# An antibody Fv on the strands and helix of a DUF1874 protein

The surface covered by this binder was a group of β-strands, with a helix along one side and the C-terminus at another edge. It belonged to a bacterial DUF1874 domain-containing protein, of which the sequence below may be a single domain. The binder was an antibody Fv with heavy (HC) and light (LC) variable domains.

Target: MQPISTTPASLPIGIFNGTVVTTDGLYRVQQISVEAARALVSNQAITSAVGHQAAAHLISEILGVFVAENRIQFIQQPGQLAIAIKLNIRPPEGAVLSKEEMLSIGYTLRLIERLE

Starting design: VH: EVQLQESGAELMKPGASVKISCKATGYSILVVYMEWIKQRPGHSLEWIGEIFPDSGQAYYNEKVKGKVTFTADASSNTAYMQLSSLTSEDSAVYYCARNLAGNVYWGQGTTLTVSS VL: DIELTQSPATLSVTPGDSVSLSCRASQSVEKRLHWYQQKSHESPRLLIKYASRSASGIPSRFSGSGSGTDFTLSINSVETEDFGVYFCQQTYSNTATFGGGTKLDIK

Co-folded model of the target and the binder:
Amino acid sequence: MQPISTTPASLPIGIFNGTVVTTDGLYRVQQISVEAARALVSNQAITSAVGHQAAAHLISEILGVFVAENRIQFIQQPGQLAIAIKLNIRPPEGAVLSKEEMLSIGYTLRLIERLE
Amino acid sequence: EVQLQESGAELMKPGASVKISCKATGYSILVVYMEWIKQRPGHSLEWIGEIFPDSGQAYYNEKVKGKVTFTADASSNTAYMQLSSLTSEDSAVYYCARNLAGNVYWGQGTTLTVSS
Amino acid sequence: DIELTQSPATLSVTPGDSVSLSCRASQSVEKRLHWYQQKSHESPRLLIKYASRSASGIPSRFSGSGSGTDFTLSINSVETEDFGVYFCQQTYSNTATFGGGTKLDIK
Repeated sequence: MQPISTTPASLPIGIFNGTVVTTDGLYRVQQISVEAARALVSNQAITSAVGHQAAAHLISEILGVFVAENRIQFIQQPGQLAIAIKLNIRPPEGAVLSKEEMLSIGYTLRLIERLE
Repeated sequence: EVQLQESGAELMKPGASVKISCKATGYSILVVYMEWIKQRPGHSLEWIGEIFPDSGQAYYNEKVKGKVTFTADASSNTAYMQLSSLTSEDSAVYYCARNLAGNVYWGQGTTLTVSS
Repeated sequence: DIELTQSPATLSVTPGDSVSLSCRASQSVEKRLHWYQQKSHESPRLLIKYASRSASGIPSRFSGSGSGTDFTLSINSVETEDFGVYFCQQTYSNTATFGGGTKLDIK
């Protein structure tokens, strides 16, 4: 079930499209650059909660790692990190965007730490 | 594997300025606040403030207003704290620390001595 | 600023004793209170986070309890390696603050 553990256990970084958390808790939220997001995910396990294939593909290009389509409700655990990606324009389901088209879509990246 | 290495002890004269470094290994400083803590001999710990290196956003304890400046350099993965207009009250051990989702690492401390 | 009052200032104990250290906040900090241990010439070490959650690698003889304004760090069967100073820290306000510490001495 859980593929990753380090000290303290590295829960996989949640990746989701949106702007809000789904569970009550104590969170610290910070807007981050693409450079910071890529640095974070480059050597860490991730778990996708991106429910649309076109969005998952675009987010994969943004983050530089594979982000699968996975239609689940993301429930962030205490001590877990997440990156929320808010796309300014949702691509149509099934769309394949060129690099130029992807660059024209604005987005915001936020690091979400669940503290408690 | 995560380590914070601070610069060596400093002996300074009143009125001078000093810059203490905190080099991170095992993670990118971009994705986490770096905190700074002061401890005078025989006293408790005092939170000085924090910086988010990705944005350069810094927050300072009001008690150190005008005394302290935080910076960071992503290319060297190093955070810095500069203290100005040194007095004997600045003689202390200074720690850097990072806390990411409850995972806390501390530097070894930098001893600053200010004497005439 | 939120003040944290630790008591007692010093505890002298024999190895094997069980002890409780108190931290009282001047206003509610909910569960955003943490416990650190500092041995001579060392950096602080996080023991308990968010009132009751053990940090990674901390022996089970350390436990924490409380919420709001009254918090306790318990050490069951003190070992000689446990002596040092214990600090509580709140992170409820924008300016984190620490208590004055409790020194744990071995008789």

All structures and outcomes here were computed predictions of the interface, and none was measured in a lab. Numbering runs sequentially along each chain, not by an antibody scheme. Binder residues are marked HC or LC, and unmarked residues are the target's.

At the start, CDR-H1 and CDR-H2 lay over the helix (Glu35, Ala36, Leu40) and the stretch from Arg28 to Ser33. CDR-H3 reached Gly79, Leu81 and Glu113, while the light chain covered Leu26, Leu115 and Glu116. Each trial was made on the running best and compared with it.

## CDR-L2 at the target's C-terminus

Trial 1 was LC p.Arg53Tyr, in CDR-L2. The arginine lay against Glu116, formed a salt bridge with it and hydrogen-bonded to the Leu115 backbone. Predicted binding after the mutation was weaker. The tyrosine found no lasting contact and the pose shifted, although the HC Ala101 backbone gained a hydrogen bond to Glu113. A neutral ring was probably a poor substitute for a flexible cation beside an acidic chain end.

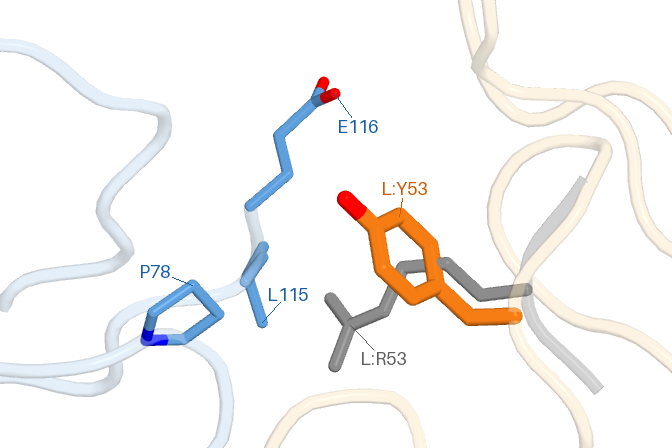
LC p.Arg53Tyr near Pro78, Leu115 and Glu116, with the old side chain gray, the new one orange and target residues blue. Only one of the repeated predictions is pictured each time, with dashes for its possible hydrogen bonds; a bond that most other predictions lack is treated as absent in the text.

Trial 2 made LC p.Tyr50His in the same loop, where the tyrosine rested on Leu26, Leu115 and Glu116. The computed verdict was that binding worsened. Histidine still lay against Leu115 and Glu116 and added hydrogen bonds to the Leu115 backbone and Glu116. However, it left Leu26, and LC Arg53 lost its salt bridge. The new polar bonds apparently did not repay those losses.

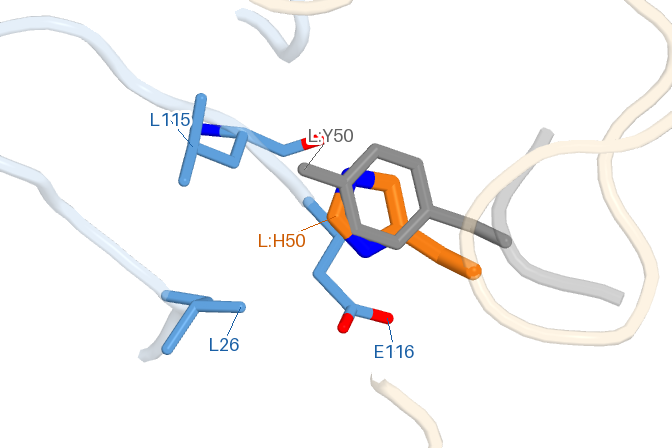
LC p.Tyr50His with Leu26, Leu115 and Glu116.

## Around the strands and the helix edge

Trial 3 introduced HC p.Asn99Pro at the base of CDR-H3, where the asparagine only grazed Glu113. With proline swapped in, the Fv ended up a far weaker binder in the prediction. No reliable pose emerged, so no new contacts could be read. Proline removes a backbone NH and restricts backbone angles, which may have distorted the loop.

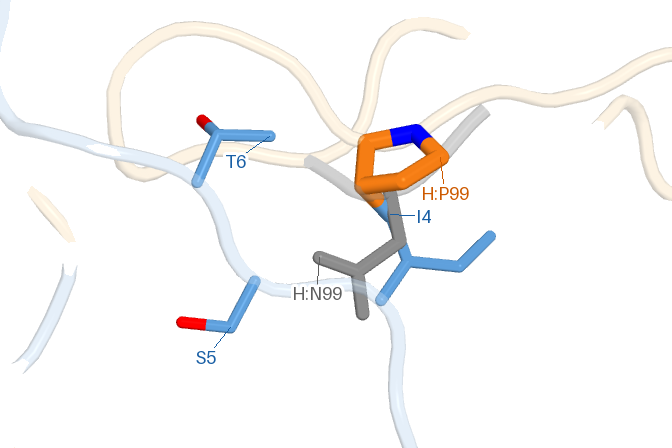
HC p.Asn99Pro with Ile4, Ser5 and Thr6.

Trial 4 tried HC p.Ser28Arg in CDR-H1, replacing a serine that just brushed Ala39 on the helix. The variant was expected to bind about as strongly as the running best, and was not kept. Arginine settled against Ala39 but found no partner for its charge. Extra contact at this rim seemed to be worth little.

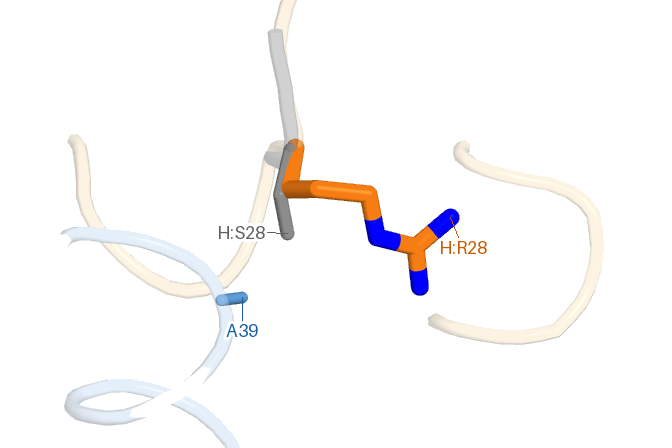
HC p.Ser28Arg beside Ala39.

Trial 5 made LC p.Tyr50Trp, again changing the ring that covered Leu26, Leu115 and Glu116. Modelled binding afterwards was about the same, and the starting design remained the running best. Tryptophan covered the same residues. Elsewhere, the HC Ala101 backbone gained a hydrogen bond to Glu113, while HC Leu100 lost touch with that residue. Set beside histidine, this suggested that the site needed a ring large enough to span the leucines, with no reward for further bulk.

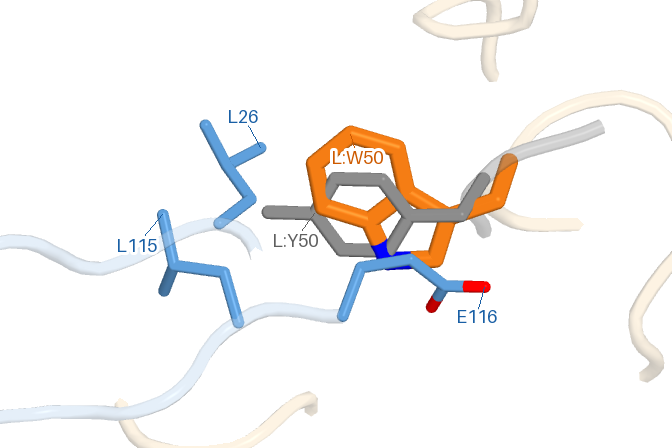
LC p.Tyr50Trp with Leu26, Leu115 and Glu116.

## CDR-H3 and CDR-L2, from Gln44 to Pro8

Trial 6 was HC p.Leu100Arg in CDR-H3, where the leucine sat against Leu81 and Glu113. The predicted verdict on binding was an improvement, and this became the running best. Arginine kept the Leu81 contact and reached out to hydrogen-bond with Gln44. HC Val31 also met Ile32, HC Phe52 met Leu111, and the HC Ala101 backbone bonded to Glu113. A long side chain with a nonpolar stem and a polar tip probably suited both partners and helped seat the neighboring loops.

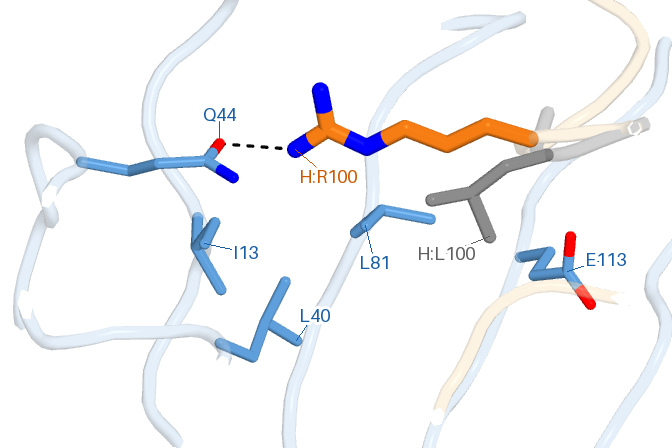
HC p.Leu100Arg among Ile13, Leu40, Gln44, Leu81 and Glu113.

Trial 7 repeated LC p.Arg53Tyr on this background, where the arginine touched Pro78 as well as holding Leu115 and Glu116. The swap left a weaker predicted binder. Tyrosine merely skimmed Glu116, and the salt bridge between HC Glu50 and Arg28 disappeared. The same result on a second background strengthened the case for arginine here.

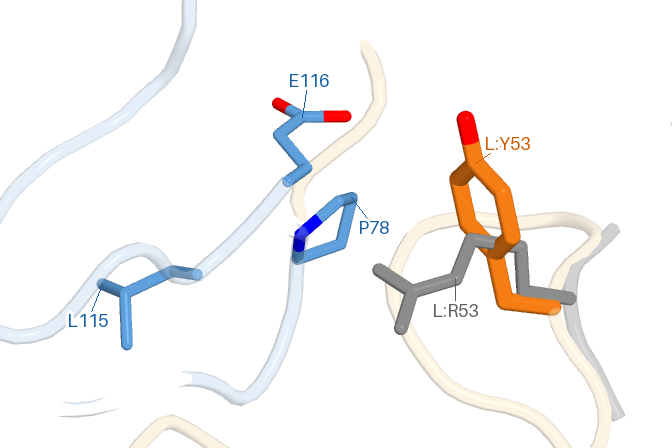
LC p.Arg53Tyr with Pro78, Leu115 and Glu116.

Trial 8 combined HC p.Arg100Leu with LC p.Ala51Ile. The arginine had engaged Gln44 and Leu81, while the CDR-L2 alanine had no persistent target contact. This variant was predicted to bind less strongly. Leucine returned to Leu81 and Glu113, isoleucine stayed off the target, and the pose moved. The contacts of HC Val31 with Ile32 and HC Phe52 with Leu111 were lost. Given trial 6, the reversion was the likely cause, though the isoleucine was never tested alone.

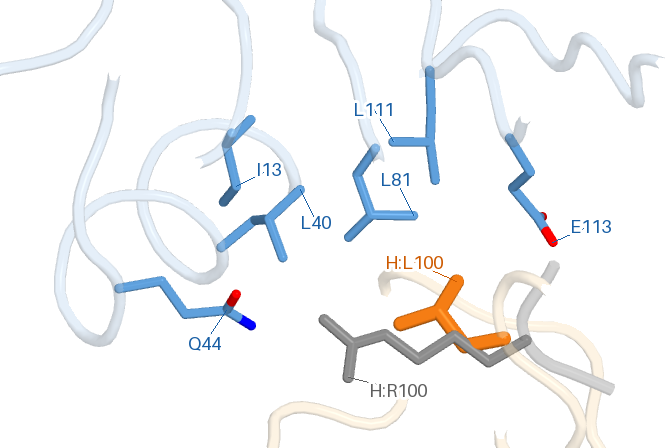
HC p.Arg100Leu among Leu40, Gln44, Leu81, Leu111 and Glu113.

Trial 9 paired HC p.Ala101His with LC p.Ser56Leu. The alanine touched Gly79 and Glu113 and bonded to the latter through its backbone, while the CDR-L2 serine grazed Ala9. Computed binding after both mutations was essentially unchanged, and neither was kept. Histidine retained the backbone bond and added a hydrogen bond to the Gly79 backbone, and leucine lay on Pro8. However, HC Arg100 let go of Gln44, and the Leu111 contact passed from HC Phe52 to HC Val31. The gains and losses may have cancelled.

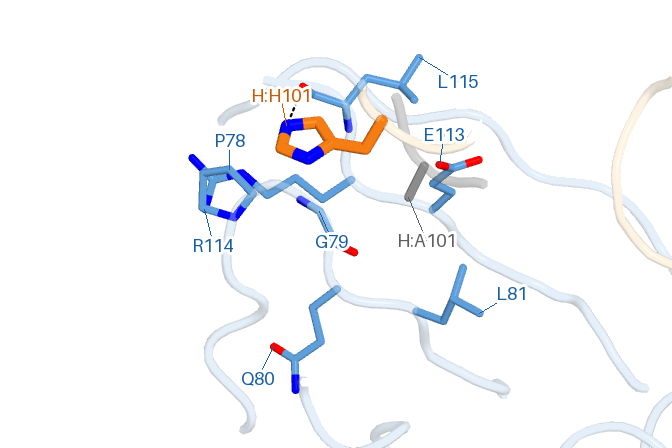
HC p.Ala101His with Pro78, Gly79, Leu81 and Glu113.

Trial 10 made HC p.Asn103Asp and LC p.Ser56Ala. The CDR-H3 asparagine had only faint contact with Gly79, as the serine had with Ala9. The modelled verdict was improved binding, and both mutations were carried forward. Alanine rested on Pro8, aspartate made no stable target contact, and HC Glu50 lost its salt bridge to Arg28. A small nonpolar group might suit Pro8, but the contacts did not really explain the gain, and neither mutation was isolated.

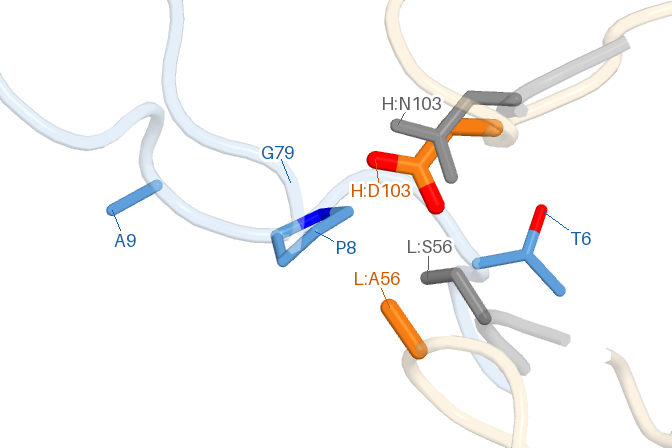
LC p.Ser56Ala and HC p.Asn103Asp with Thr6, Pro8, Ala9 and Gly79.

Trial 11 enlarged small residues with HC p.Gly102Leu and LC p.Ala56Tyr. The CDR-H3 glycine had skimmed Leu115, and the alanine lay on Pro8. With these in place, the Fv was predicted to bind much like the running best, which stayed. Leucine met Gly79, tyrosine remained on Pro8, and the pose shifted. HC Arg100 traded Gln44 for the Gly79 backbone, and the HC Glu50 salt bridge returned. Leu111 again passed from HC Phe52 to HC Val31, and HC Tyr33 no longer lay against Gln30. The added bulk seemed to rearrange the interface without benefit.

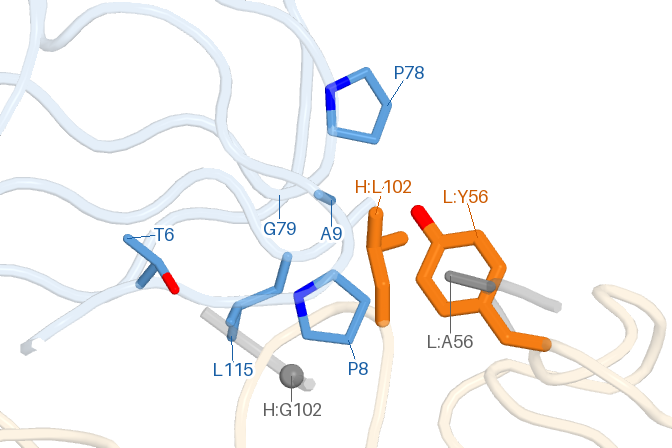
LC p.Ala56Tyr and HC p.Gly102Leu with Pro8, Ala9, Gly79 and Leu115.

## Side chains over the strands and helix

Trial 12 combined HC p.Phe52Tyr with LC p.His50 in place of tyrosine, the LC p.Tyr50His mutation of trial 2. The CDR-H2 phenylalanine lay among Gln30, Ile32 and Leu111, and the tyrosine covered Leu26, Leu115 and Glu116. The variant was expected to bind far less strongly. It gave no trustworthy pose. The histidine had already been unfavorable alone, and an added hydroxyl near Ile32 and Leu111 may have compounded that, but the shares could not be separated.

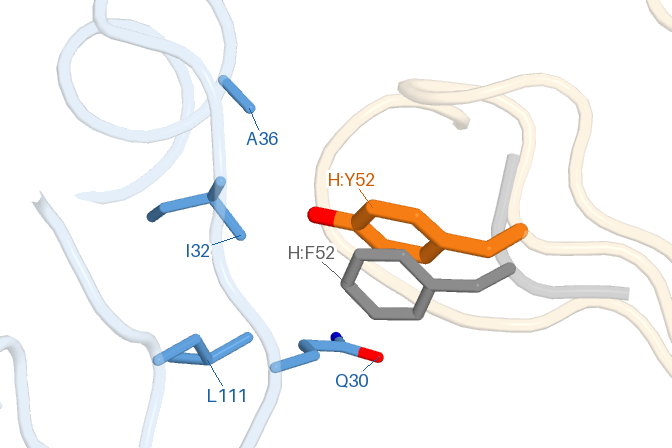
HC p.Phe52Tyr with Gln30, Ile32, Ala36 and Leu111.

Trial 13 was HC p.Arg100Tyr, replacing the residue that bonded to Gln44 and lay on Leu81. Predicted binding after the change was about the same, and arginine was retained. Tyrosine preserved both interactions and also leaned on Gln44. This implied that reach and a hydrogen-bonding tip, which leucine lacked, mattered more than positive charge.

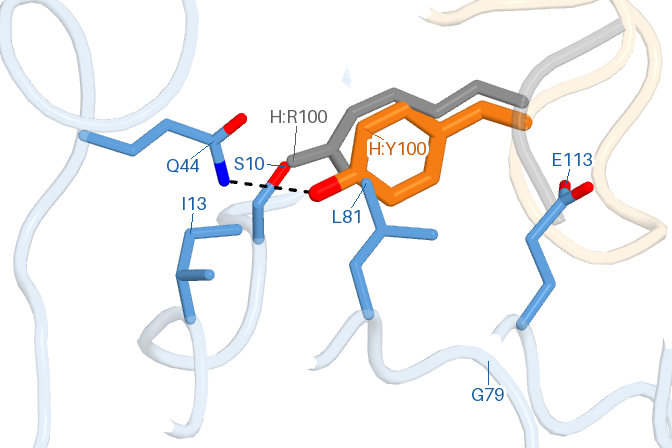
HC p.Arg100Tyr with Gln44, Gly79, Leu81 and Glu113.

Trial 14 made HC p.Tyr33Thr in CDR-H1. The tyrosine lay across Arg28 and Gln30 and hydrogen-bonded to Gln30. The computed verdict was that binding worsened greatly. Threonine formed a hydrogen bond to Arg28 but gave up the ring's contacts, and HC Phe52 came away from Leu111. A short side chain probably could neither cover this strand nor support the nearby phenylalanine.

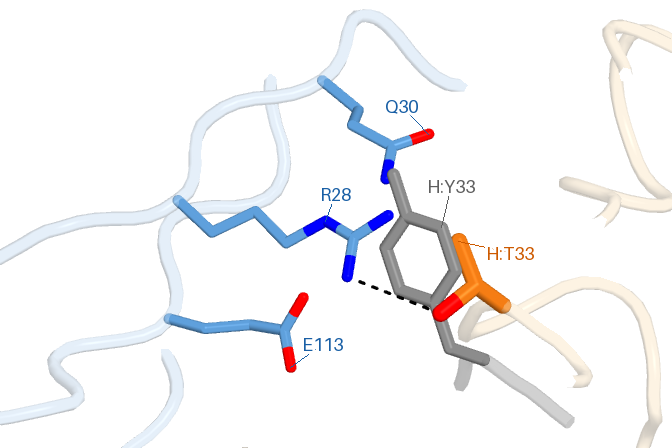
HC p.Tyr33Thr with Arg28, Gln30 and Glu113.

Trial 15 introduced HC p.Val31Pro, also in CDR-H1, where valine touched Ala36 and Leu40 on the helix. The swap produced a stronger predicted binder, which became the running best. Proline kept only the Leu40 contact, and HC Glu50 regained its salt bridge to Arg28. Proline may have steadied the loop in a suitable shape, though the contacts could not show that.

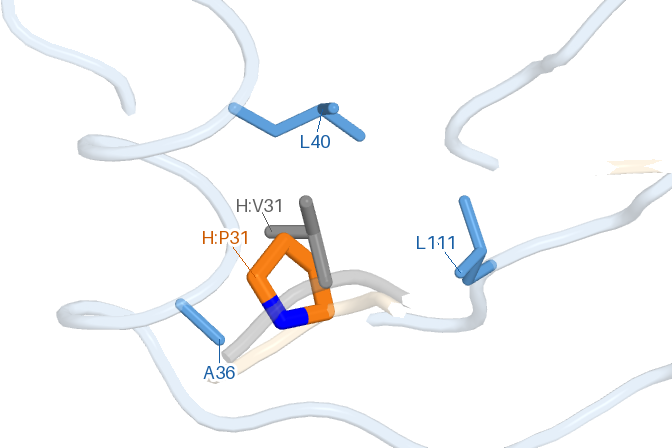
HC p.Val31Pro with Ala36, Leu40 and Leu111.

Trial 16 tested HC p.Glu50Ser in CDR-H2, replacing the glutamate that paired with Arg28. The variant was modelled to bind about as strongly, and glutamate stayed. Serine made no lasting target contact. The salt bridge therefore appeared dispensable, perhaps because removing water from the charges offset their attraction. It was thus an unlikely explanation for trial 15.

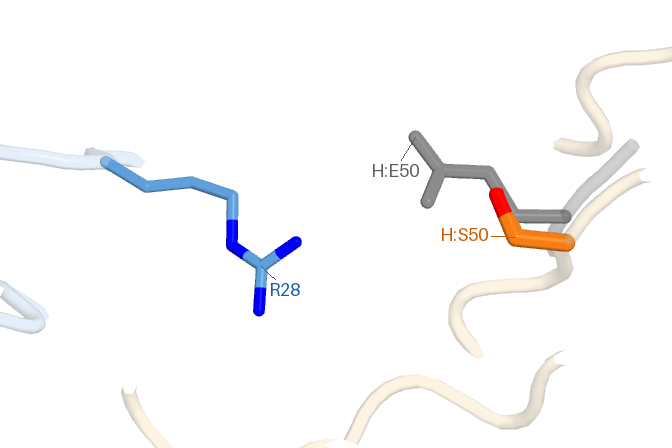
HC p.Glu50Ser opposite Arg28.

Trial 17 joined HC p.Pro31Ala with HC p.Phe52Trp. The proline rested on Leu40, and the phenylalanine on Gln30, Ile32 and Leu111. Predicted binding after these mutations was far weaker. Alanine still touched Leu40, but tryptophan lay on Arg28 and Gln30, away from Ile32 and Leu111. The pose shifted, HC Tyr33 lost its hydrogen bond to Gln30, and LC Tyr50 left Leu26. An oversized ring was a plausible cause, although losing the proline could also have contributed.

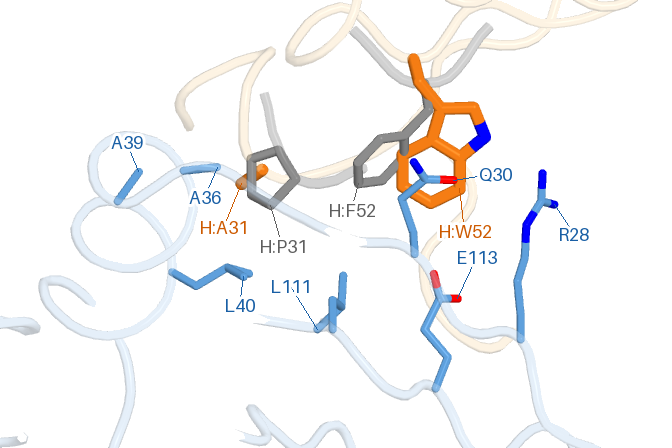
HC p.Phe52Trp and HC p.Pro31Ala with Arg28, Gln30, Leu40 and Leu111.

## The interface as a whole

The best design overall came from trial 15. It carried HC p.Val31Pro, HC p.Leu100Arg, HC p.Asn103Asp and LC p.Ser56Ala. It was predicted to bind far better than the start, with a confidently modelled interface in which HC Asn99 also hydrogen-bonded to Arg28.

Final design: VH: EVQLQESGAELMKPGASVKISCKATGYSILPVYMEWIKQRPGHSLEWIGEIFPDSGQAYYNEKVKGKVTFTADASSNTAYMQLSSLTSEDSAVYYCARNRAGDVYWGQGTTLTVSS VL: DIELTQSPATLSVTPGDSVSLSCRASQSVEKRLHWYQQKSHESPRLLIKYASRSAAGIPSRFSGSGSGTDFTLSINSVETEDFGVYFCQQTYSNTATFGGGTKLDIK

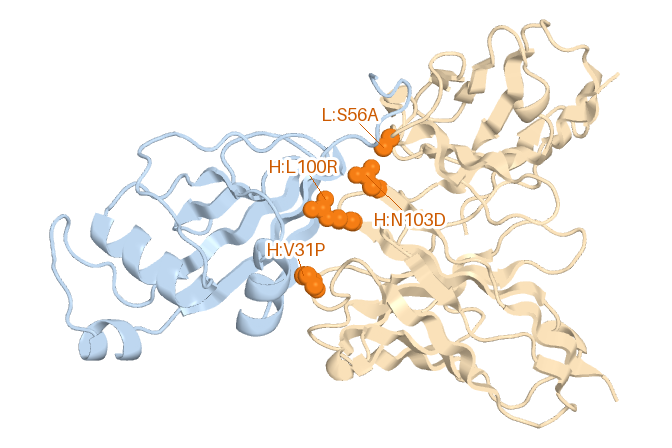
The final complex, with the target pale blue, the binder pale orange and side chains that differ from the start as orange spheres.

On the heavy chain, the predictions favored HC Tyr33 across Arg28 and Gln30, and proline at HC 31 against Leu40. At HC 100 they favored a long, polar-tipped residue, arginine or tyrosine, spanning Leu81 and Gln44. HC Phe52 over Ile32 and Leu111 looked worth keeping, although its replacements were only tried alongside other mutations. HC Leu30 on the helix and HC Asp54 at Ser33 also formed part of the interface but went untested.

On the light chain, the predictions favored a large aromatic at LC 50 over Leu26 and Leu115, and arginine at LC 53 for Glu116 and the Leu115 backbone. The HC Glu50 salt bridge and extra bulk at the rim appeared to matter little. The changes they disfavored were smaller side chains at HC 33 or LC 50, tyrosine at LC 53, proline at HC 99 and, less certainly, anything larger than phenylalanine at HC 52.